Reshaping a minibinder against a DUF6455 family protein

The target is a DUF6455 family protein from Celeribacter sp., possibly a single domain of it.

Target sequence: MPMSVNPTFRGHSMLLSEMAETLGVDLAGAVRRGDIAPLDLVNRVYRCQSCSSPDICSKFIAAHKQTGARLAPCYCRNKEALEQMARVEATPSTRARSDKR

The site is mostly helical, and the design that faces it is a helical minibinder of 92 residues.

Starting binder sequence: KKKKKRRKRALREIRRALMRLLRESKSFEQFRRAARRIKREVERAPYSEDTKRLFRAIIKGLEELAERVKSLEKFLEKAEFIIDLMFFIFLN

Structure prediction before any mutation:
């Protein structure tokens, strides 16, 4: 038998990734840059598993597939974290400069 | 085109190696020893730097998990989740 496959975890991994994309967050880039650790993302999927609104989440994602969204829905257990990551991605000039203050 | 295929093949190879590592670890000691071995193998292999960075992030996450979790069974379950999530993100 294969090592355990958790359909609930995999389903919420998909929802988290799709929500991030809807908000303009490049999760792969964030991991490569070290902006979020892999274990922290797993913890975000766990938070998503506690959400009672996965059907509404799916509808929100579908409704914003073409347009994207600036803000996550109020019920999203990862709203603040995803919006923070989106704000970081929206300021590329801060990263492009060899900053100084 | 050709670089993208090579990258995806490399990622699948690393995923398989990490999953094999988990399946064969019967103790945390075995996991740590095998993790050191696979780290050396990946660093020597002709993978791109981006692929090596992904591997480093994953293996560091597994090693940190091993320090936090007392049960090998719980460690292996959570470690599989880390691998699944990372490769889901990077293979899309």
């Amino acid at each position: 038998m294969p090592m355990s496959v958790n359909p609930t975890f995999r389903g919420h991994s998909m929802l988290l990734s799709e929500m991030a994309e809807t908000l303009g967050v490049d999760l792969a880039g964030a991991v490569r840059r070290g902006d979020i650790a892999p274990l922290d993302l797993v913890n975000r999927v766990y938070r998503c598993q506690s959400c009672s609104s996965p059907d509404i989440c799916s509808k929100f994602i579908a409704a914003h597939k073409q347009t994207g969204a600036r803000l996550a829905p109020c019920y999203c257990r990862n709203k603040e974290a995803l919006e923070q990551m989106a704000r970081v991605e929206a300021t590329p000039s801060t990263r492009a400069r060899s900053d100084k203050r | 085109k050709k670089k993208k295929k090579r990258r995806k093949r490399a990622l699948r190879e690393i995923r398989r190696a990490l999953m094999r590592l988990l399946r064969e670890s019967k103790s945390f000691e075995q996991f740590r020893r095998a993790a050191r071995r696979i780290k050396r193998e990946v660093e020597r292999a002709p993978y791109s730097e981006d692929t090596k960075r992904l591997f480093r992030a994953i293996i560091k996450g597994l090693e940190e998990l091993a320090e936090r979790v007392k049960s090998l069974e719980k460690f292996l379950e959570k470690a599989e989740f880390i691998i699944d999530l990372m490769f889901f993100i990077f293979l899309n």

On the target, the site includes the nonpolar L27, A28, V31, P38, L39, L41, V42 and V45, the aromatic F9 and Y46, the charged R10 and R32, and a loop carrying M3 and V5. The binder meets it mainly through helix 4. Every structure and outcome here is computed, and none is measured. Each variant is made from the best design so far, called the template, and is compared with it.

In this model, F81H appears to leave the binder far better at binding the target. The original phenylalanine, on helix 4, rests against the target's F9 and Y46. Histidine keeps both neighbours, reaches the target's V42 and forms a hydrogen bond to Y46. The likely advantage is a flat ring that still fits among aromatic residues while offering a polar partner to the tyrosine. F81H enters the template.

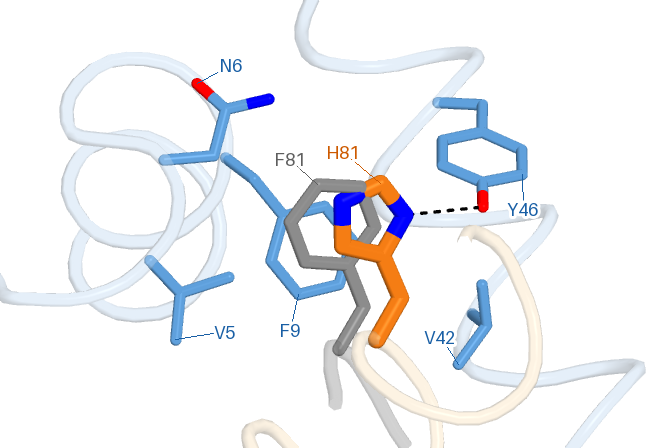
Position 81 in F81H, with the old side chain in gray, the new one in orange, and target residues V5, N6, F9, V42 and Y46 in blue. Throughout, dashed lines are the polar contacts of just the one model drawn; the discussion ignores those that don't recur across predictions.

I89D, applied to this template, yields a far looser predicted binder. The helix 4 isoleucine lies against the target's L27 and A28, whereas aspartate finds no lasting partner, and the binder's neighbouring F90 loses its hold on target A28 and V31. A carboxylate is costly to strip of water, which probably makes it a poor match for this nonpolar patch. The template keeps I89.

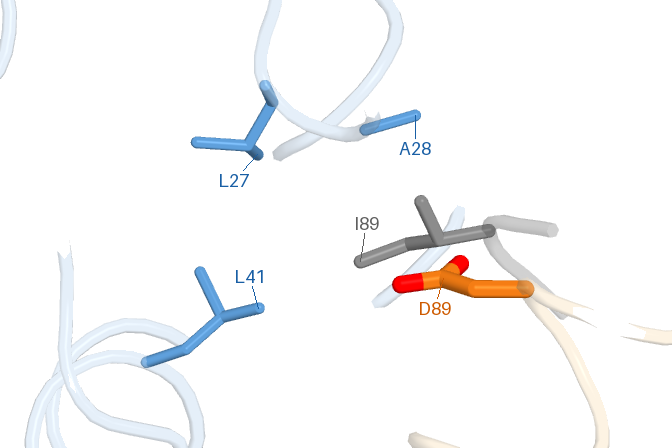
I89D beside target residues L27, A28 and L41.

Owing to R15A/L85E/F88A, the modelled complex weakens. On helix 1, R15A removes a positive charge from near the target's R10, which in principle should help. On helix 4, glutamate at 85 makes a hydrogen bond to target S13 but loses V45 and brings a charge among F9, L41 and V42. Alanine at 88 only grazes S13, where phenylalanine covers target S13 and M14. Poorer nonpolar packing plausibly outweighs any relief of repulsion, though the effects cannot be separated. None of the three is kept.

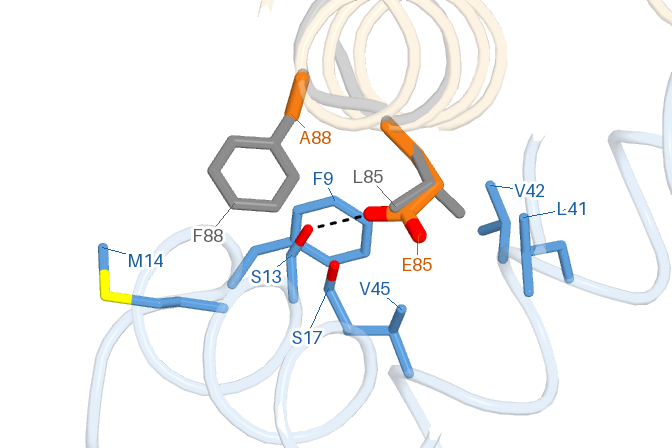
L85E and F88A with target residues F9, S13, M14, L41, V42 and V45.

Once M86W is made, the predicted interaction is severely undermined. Methionine on helix 4 spans the target's V31 and P38, while tryptophan retains only P38. The binder's D50 gains a salt bridge to target R32, and its L54 also meets that arginine, without rescuing the variant. The rigid indole may simply be the wrong shape for this spot, and M86 stays.

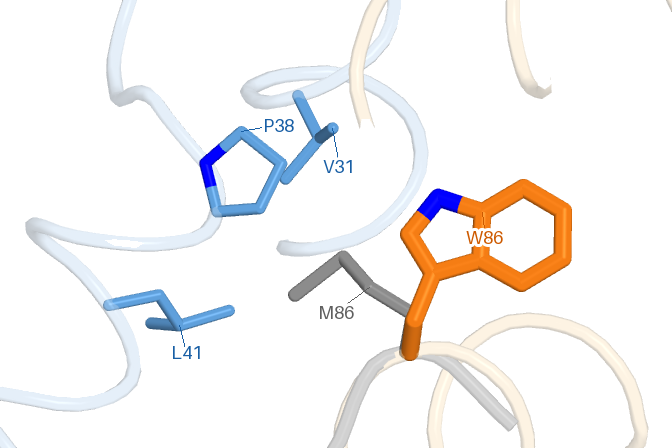
M86W near target residues V31, P38 and L41.

Following M86L, computed binding is reduced. Leucine touches the target's V31 and P38 just as methionine does, so the contacts do not explain the loss. Taken with the tryptophan result, it suggests that a flexible, unbranched chain fits here in a way that hydrophobicity alone cannot supply. The template is unchanged.

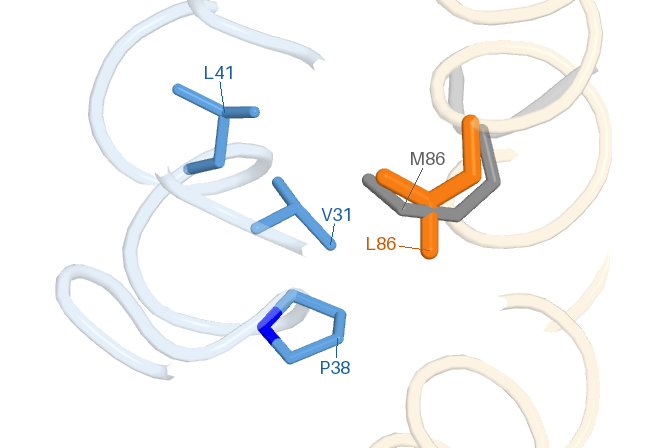
M86L near target residues V31, P38 and L41.

Against the target, the D84Y variant is predicted to perform better than the template. Aspartate at this helix 4 position forms a salt bridge with target R10 in the starting design, but in the template it only touches V5. Tyrosine lies across the target's V5, F9 and R10, and the binder's H81 now reaches V5 too. A broad ring can cover both nonpolar residues and the long arm of an arginine, which may account for the gain. D84Y joins F81H in the template.

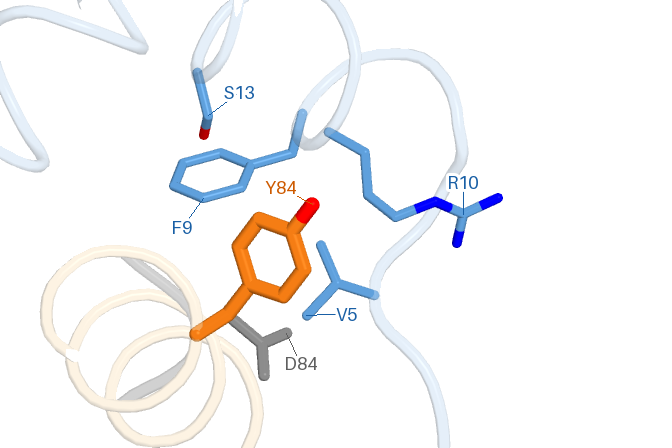
D84Y with target residues V5, F9, R10 and S13.

In this model, L54Y appears to leave the binder no better or worse at binding. Leucine on helix 3 only brushes the target's V31. Tyrosine settles against A28 and V31, and the binder's D50 gains a salt bridge to target R32. However, the binder's F90 loses contact with those same target residues. One ring seems to displace another for no net gain, so L54 stays.

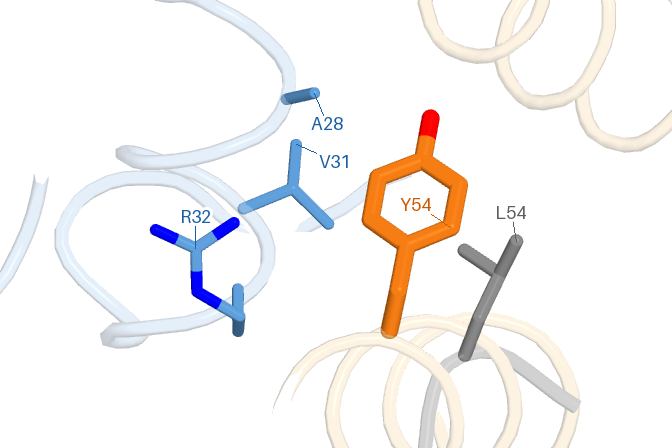
L54Y beside target residues A28, V31 and R32.

R23S yields a binder computed to be about equivalent to the template. The helix 1 arginine leans on the target's M1, while serine just skims M3. Chain ends are often mobile, so contact there may be worth little. The substitution is not kept.

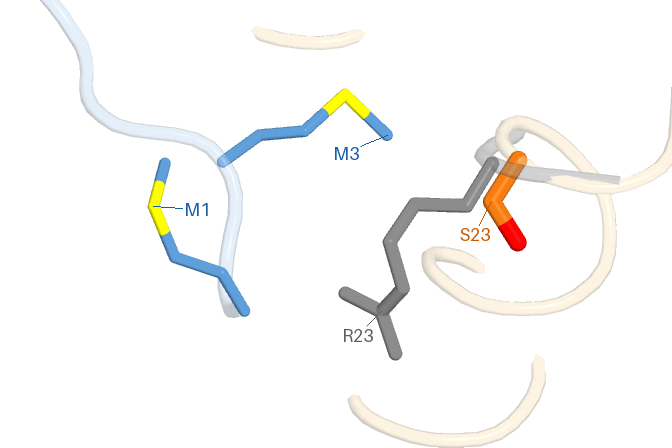
R23S with target residues M1 and M3.

With R23K, the modelled complex holds together much as before. Lysine preserves the positive charge but gives up target M1 and makes no stable contact in its place. This supports the inference that binder position 23 contributes little, and arginine remains.

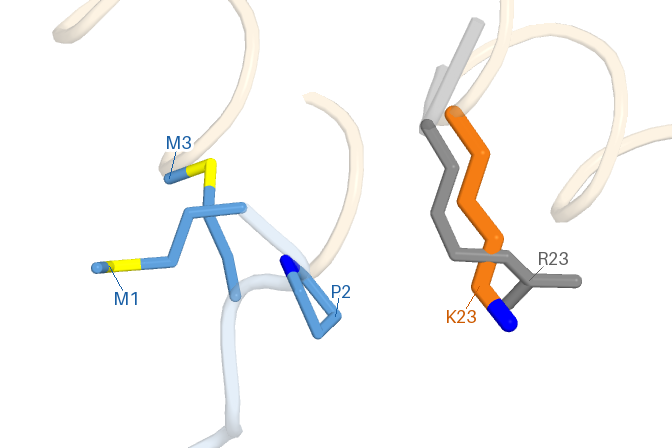
R23K with target residues M1, P2 and M3.

Once T51V is made, the predicted interaction is essentially preserved. Valine swaps a hydroxyl for a methyl group on helix 3, and neither side chain stays in touch with the target, so there is probably little to gain or lose. The template keeps T51.

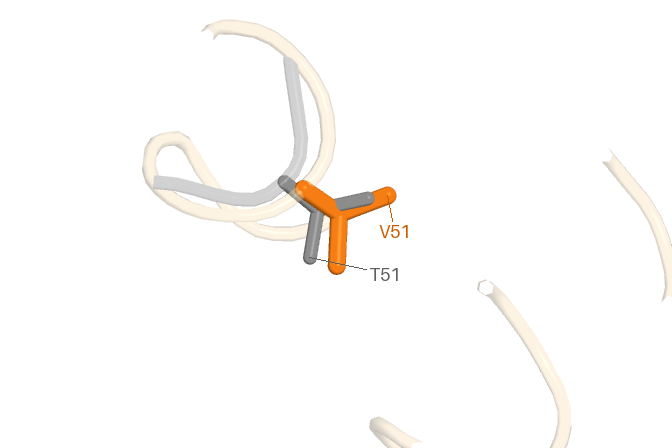
T51V, with no target residue near enough to be drawn.

Following Y84I, predicted binding is reduced. Isoleucine still meets the target's F9 but no longer reaches V5 or R10. Being nonpolar is apparently not enough at 84, and a compact, branched chain seems unable to match the coverage of the ring. Y84 stays.

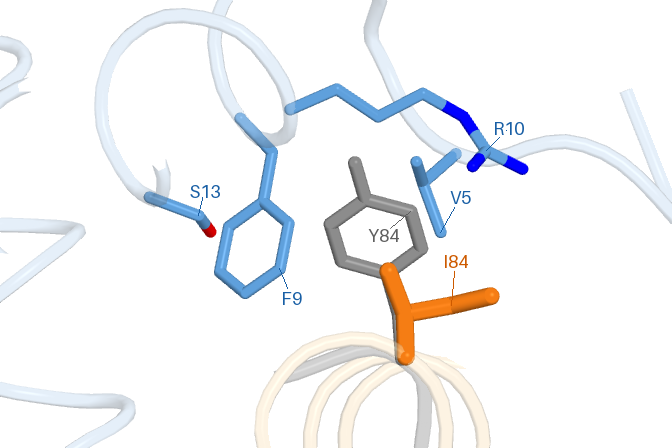
Y84I with target residues V5, F9, R10 and S13.

The A57R/Y84W/L85A variant is expected to perform worse than the template. On helix 3, arginine replaces a glancing contact with target P38 by hydrogen bonds to the backbone of V31 and R32. Tryptophan keeps the tyrosine's partners and adds target S13, and the binder's E80 reaches target S4. Alanine at 85, however, retains only F9, abandoning the target's S13, L41, V42 and V45. That gap is the likeliest cause, although this variant does not isolate it. All three are set aside.

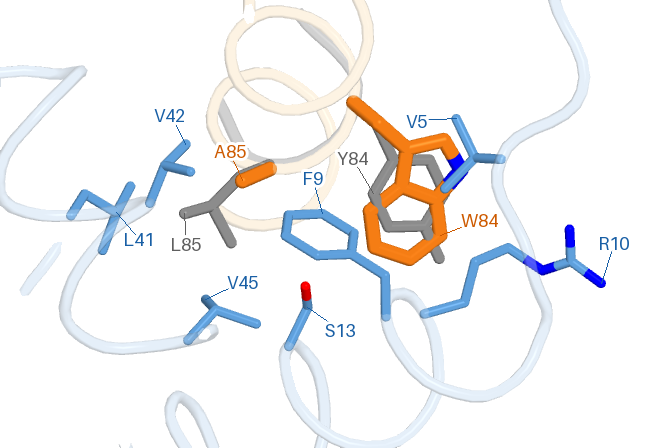
Y84W and L85A among target residues V5, F9, R10, S13, L41, V42 and V45.

In this model, R23H/Y84D/F90Y appears to leave the binder worse at binding. Histidine at 23 loses target M1, aspartate at 84 loses V5, F9 and R10, and tyrosine at 90, on helix 4, keeps A28 and R32 but not V31. Elsewhere, binder H81 leaves target V5, binder R15 approaches the like-charged target R10, and binder R68 picks up target L39. Undoing D84Y probably explains part of the loss, while the share of F90Y is unknown. The template stands.

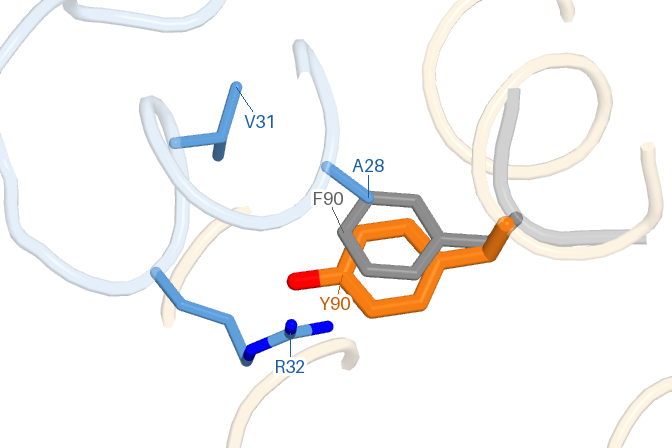
F90Y beside target residues A28, V31 and R32.

Owing to H81M, the computed complex weakens. Methionine stays against the target's F9 and Y46 but loses V5, V42 and the hydrogen bond to Y46. Binder L65 also parts from target L39, while binder M19 finds target M3. Both methionine and phenylalanine lack the hydrogen bond and fall short of histidine, which points to the value of a polar ring. H81 is retained.

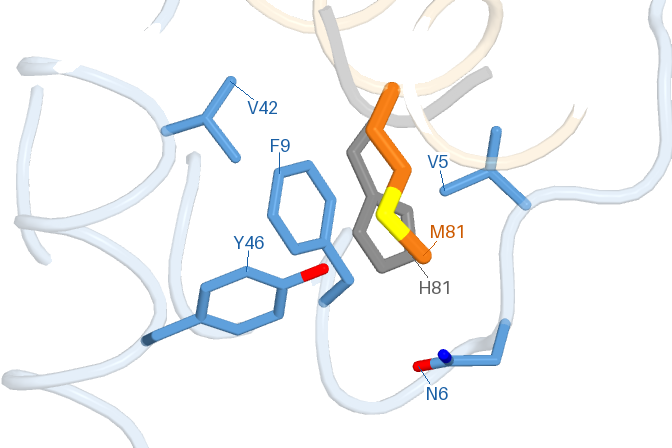
H81M with target residues V5, N6, F9, V42 and Y46.

Once R23V/L76F/I82K is made, the predicted interaction is greatly undermined. Valine at 23 trades target M1 for M3, and position 76 on helix 4 has no persistent contact either way. Isoleucine at 82, on the same helix, sits against the target's L39 and V42, whereas lysine shifts to P38 and V42. Binder L65 loses L39 as well, and binder H81 loses V42. A charge in this nonpolar region is the leading suspect, though a bulkier residue at 76 could also disturb the binder's fold. None is carried forward.

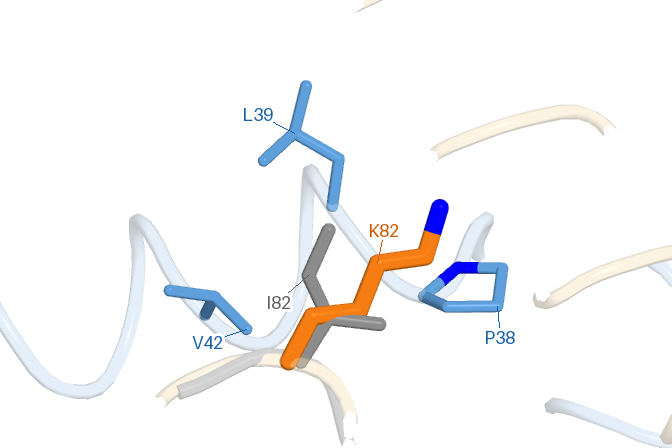
I82K near target residues P38, L39 and V42.

Following K1S/I82V/I89L, predicted binding is enhanced. Position 1, in the binder's opening loop, has no steady partner before or after. Valine at 82 keeps the target's L39 and V42, and leucine at 89 keeps L27 while giving up A28 and L41. These contacts do not explain the gain, and no single substitution can take the credit. Both interface changes do preserve nonpolar character, unlike the charged residues tried there earlier. All three enter the template.

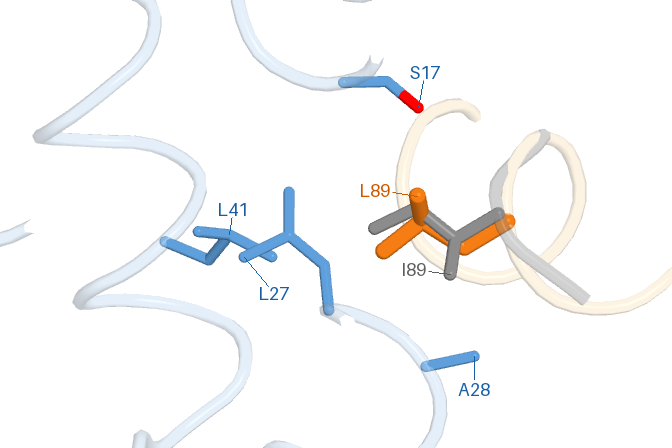
I89L with target residues S17, L27, A28 and L41.

R7I, applied to the new template, yields a binder of about the same predicted strength. The helix 1 arginine sits near the target's R32, and isoleucine removes that pairing of like charges without making a contact of its own. The repulsion may be too well screened by water to matter. R7 stays.

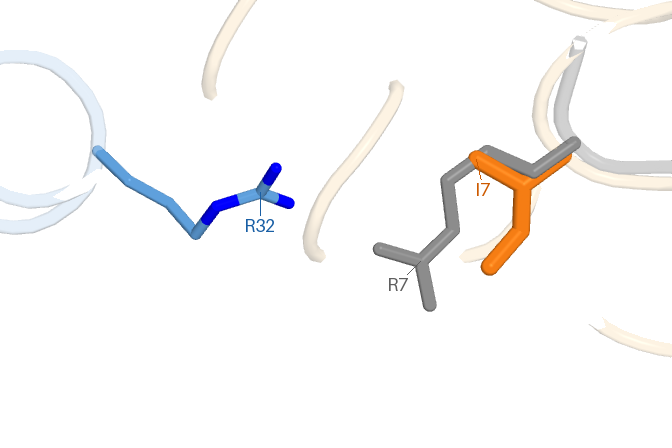
R7I and target residue R32.

Owing to A57I/E80K/Y84E, the modelled complex neither strengthens nor weakens appreciably. Isoleucine at 57 keeps target P38 and adds R32, lysine at 80 on helix 4 loses V5, and glutamate at 84 only grazes F9, letting go of V5 and R10. Binder L54 and F88 gain target R32 and S17 respectively, while binder H81, V82 and M86 lose target V5, L39 and L41. The gains may offset the losses, which would make the ring at 84 helpful but replaceable. The template is unchanged.

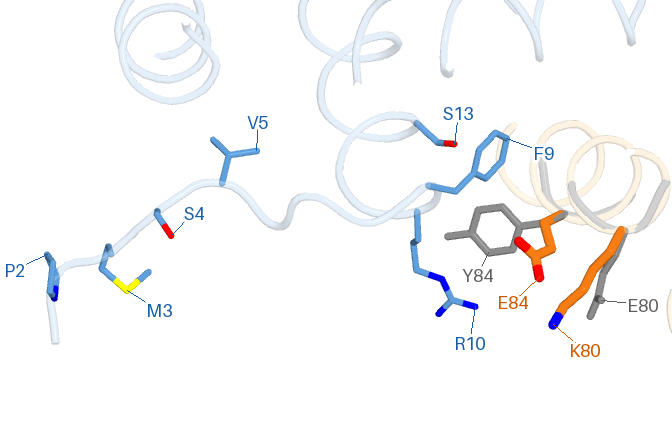
Y84E and E80K with target residues including M3, S4, V5, F9 and R10.

The best design overall is K1S/F81H/I82V/D84Y/I89L. It is predicted to bind far better than the starting design, and its interface is modelled with confidence.

Final binder sequence: SKKKKRRKRALREIRRALMRLLRESKSFEQFRRAARRIKREVERAPYSEDTKRLFRAIIKGLEELAERVKSLEKFLEKAEHVIYLMFFLFLN

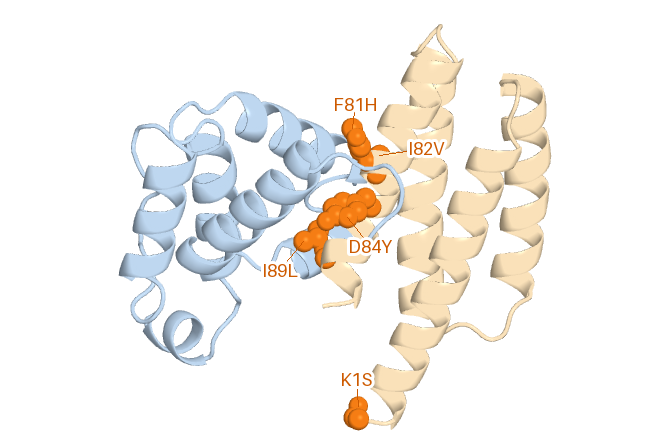
The whole final complex, with the target in pale blue, the binder in pale orange, and the side chains that differ from the start as orange spheres.

The predictions favor a binder whose helix 4 presents a largely nonpolar face with one well-placed polar ring. That ring is histidine at 81, lying against the target's F9 and hydrogen bonded to its Y46. Tyrosine at 84, covering target V5, F9 and R10, is preferred to aspartate or isoleucine, although glutamate is tolerated alongside other changes. Position 86 favors methionine over leucine or tryptophan against target V31 and P38. Aliphatic side chains suit the remaining central positions, on evidence drawn largely from combined substitutions: valine or isoleucine at 82 for target L39 and V42, leucine at 85 for F9, L41, V42 and V45, and leucine or isoleucine at 89 for L27. Phenylalanines at binder positions 88 and 90 complete the face, though neither is tested alone.

The predictions argue against aspartate at 89 and, less directly, against a charge at 82 or 85 or trimming 85 and 88 to alanine. Single substitutions at binder positions 7, 23, 51 and 54 make little difference. New hydrogen bonds or salt bridges at the rim do not appear to make up for lost nonpolar fit along helix 4.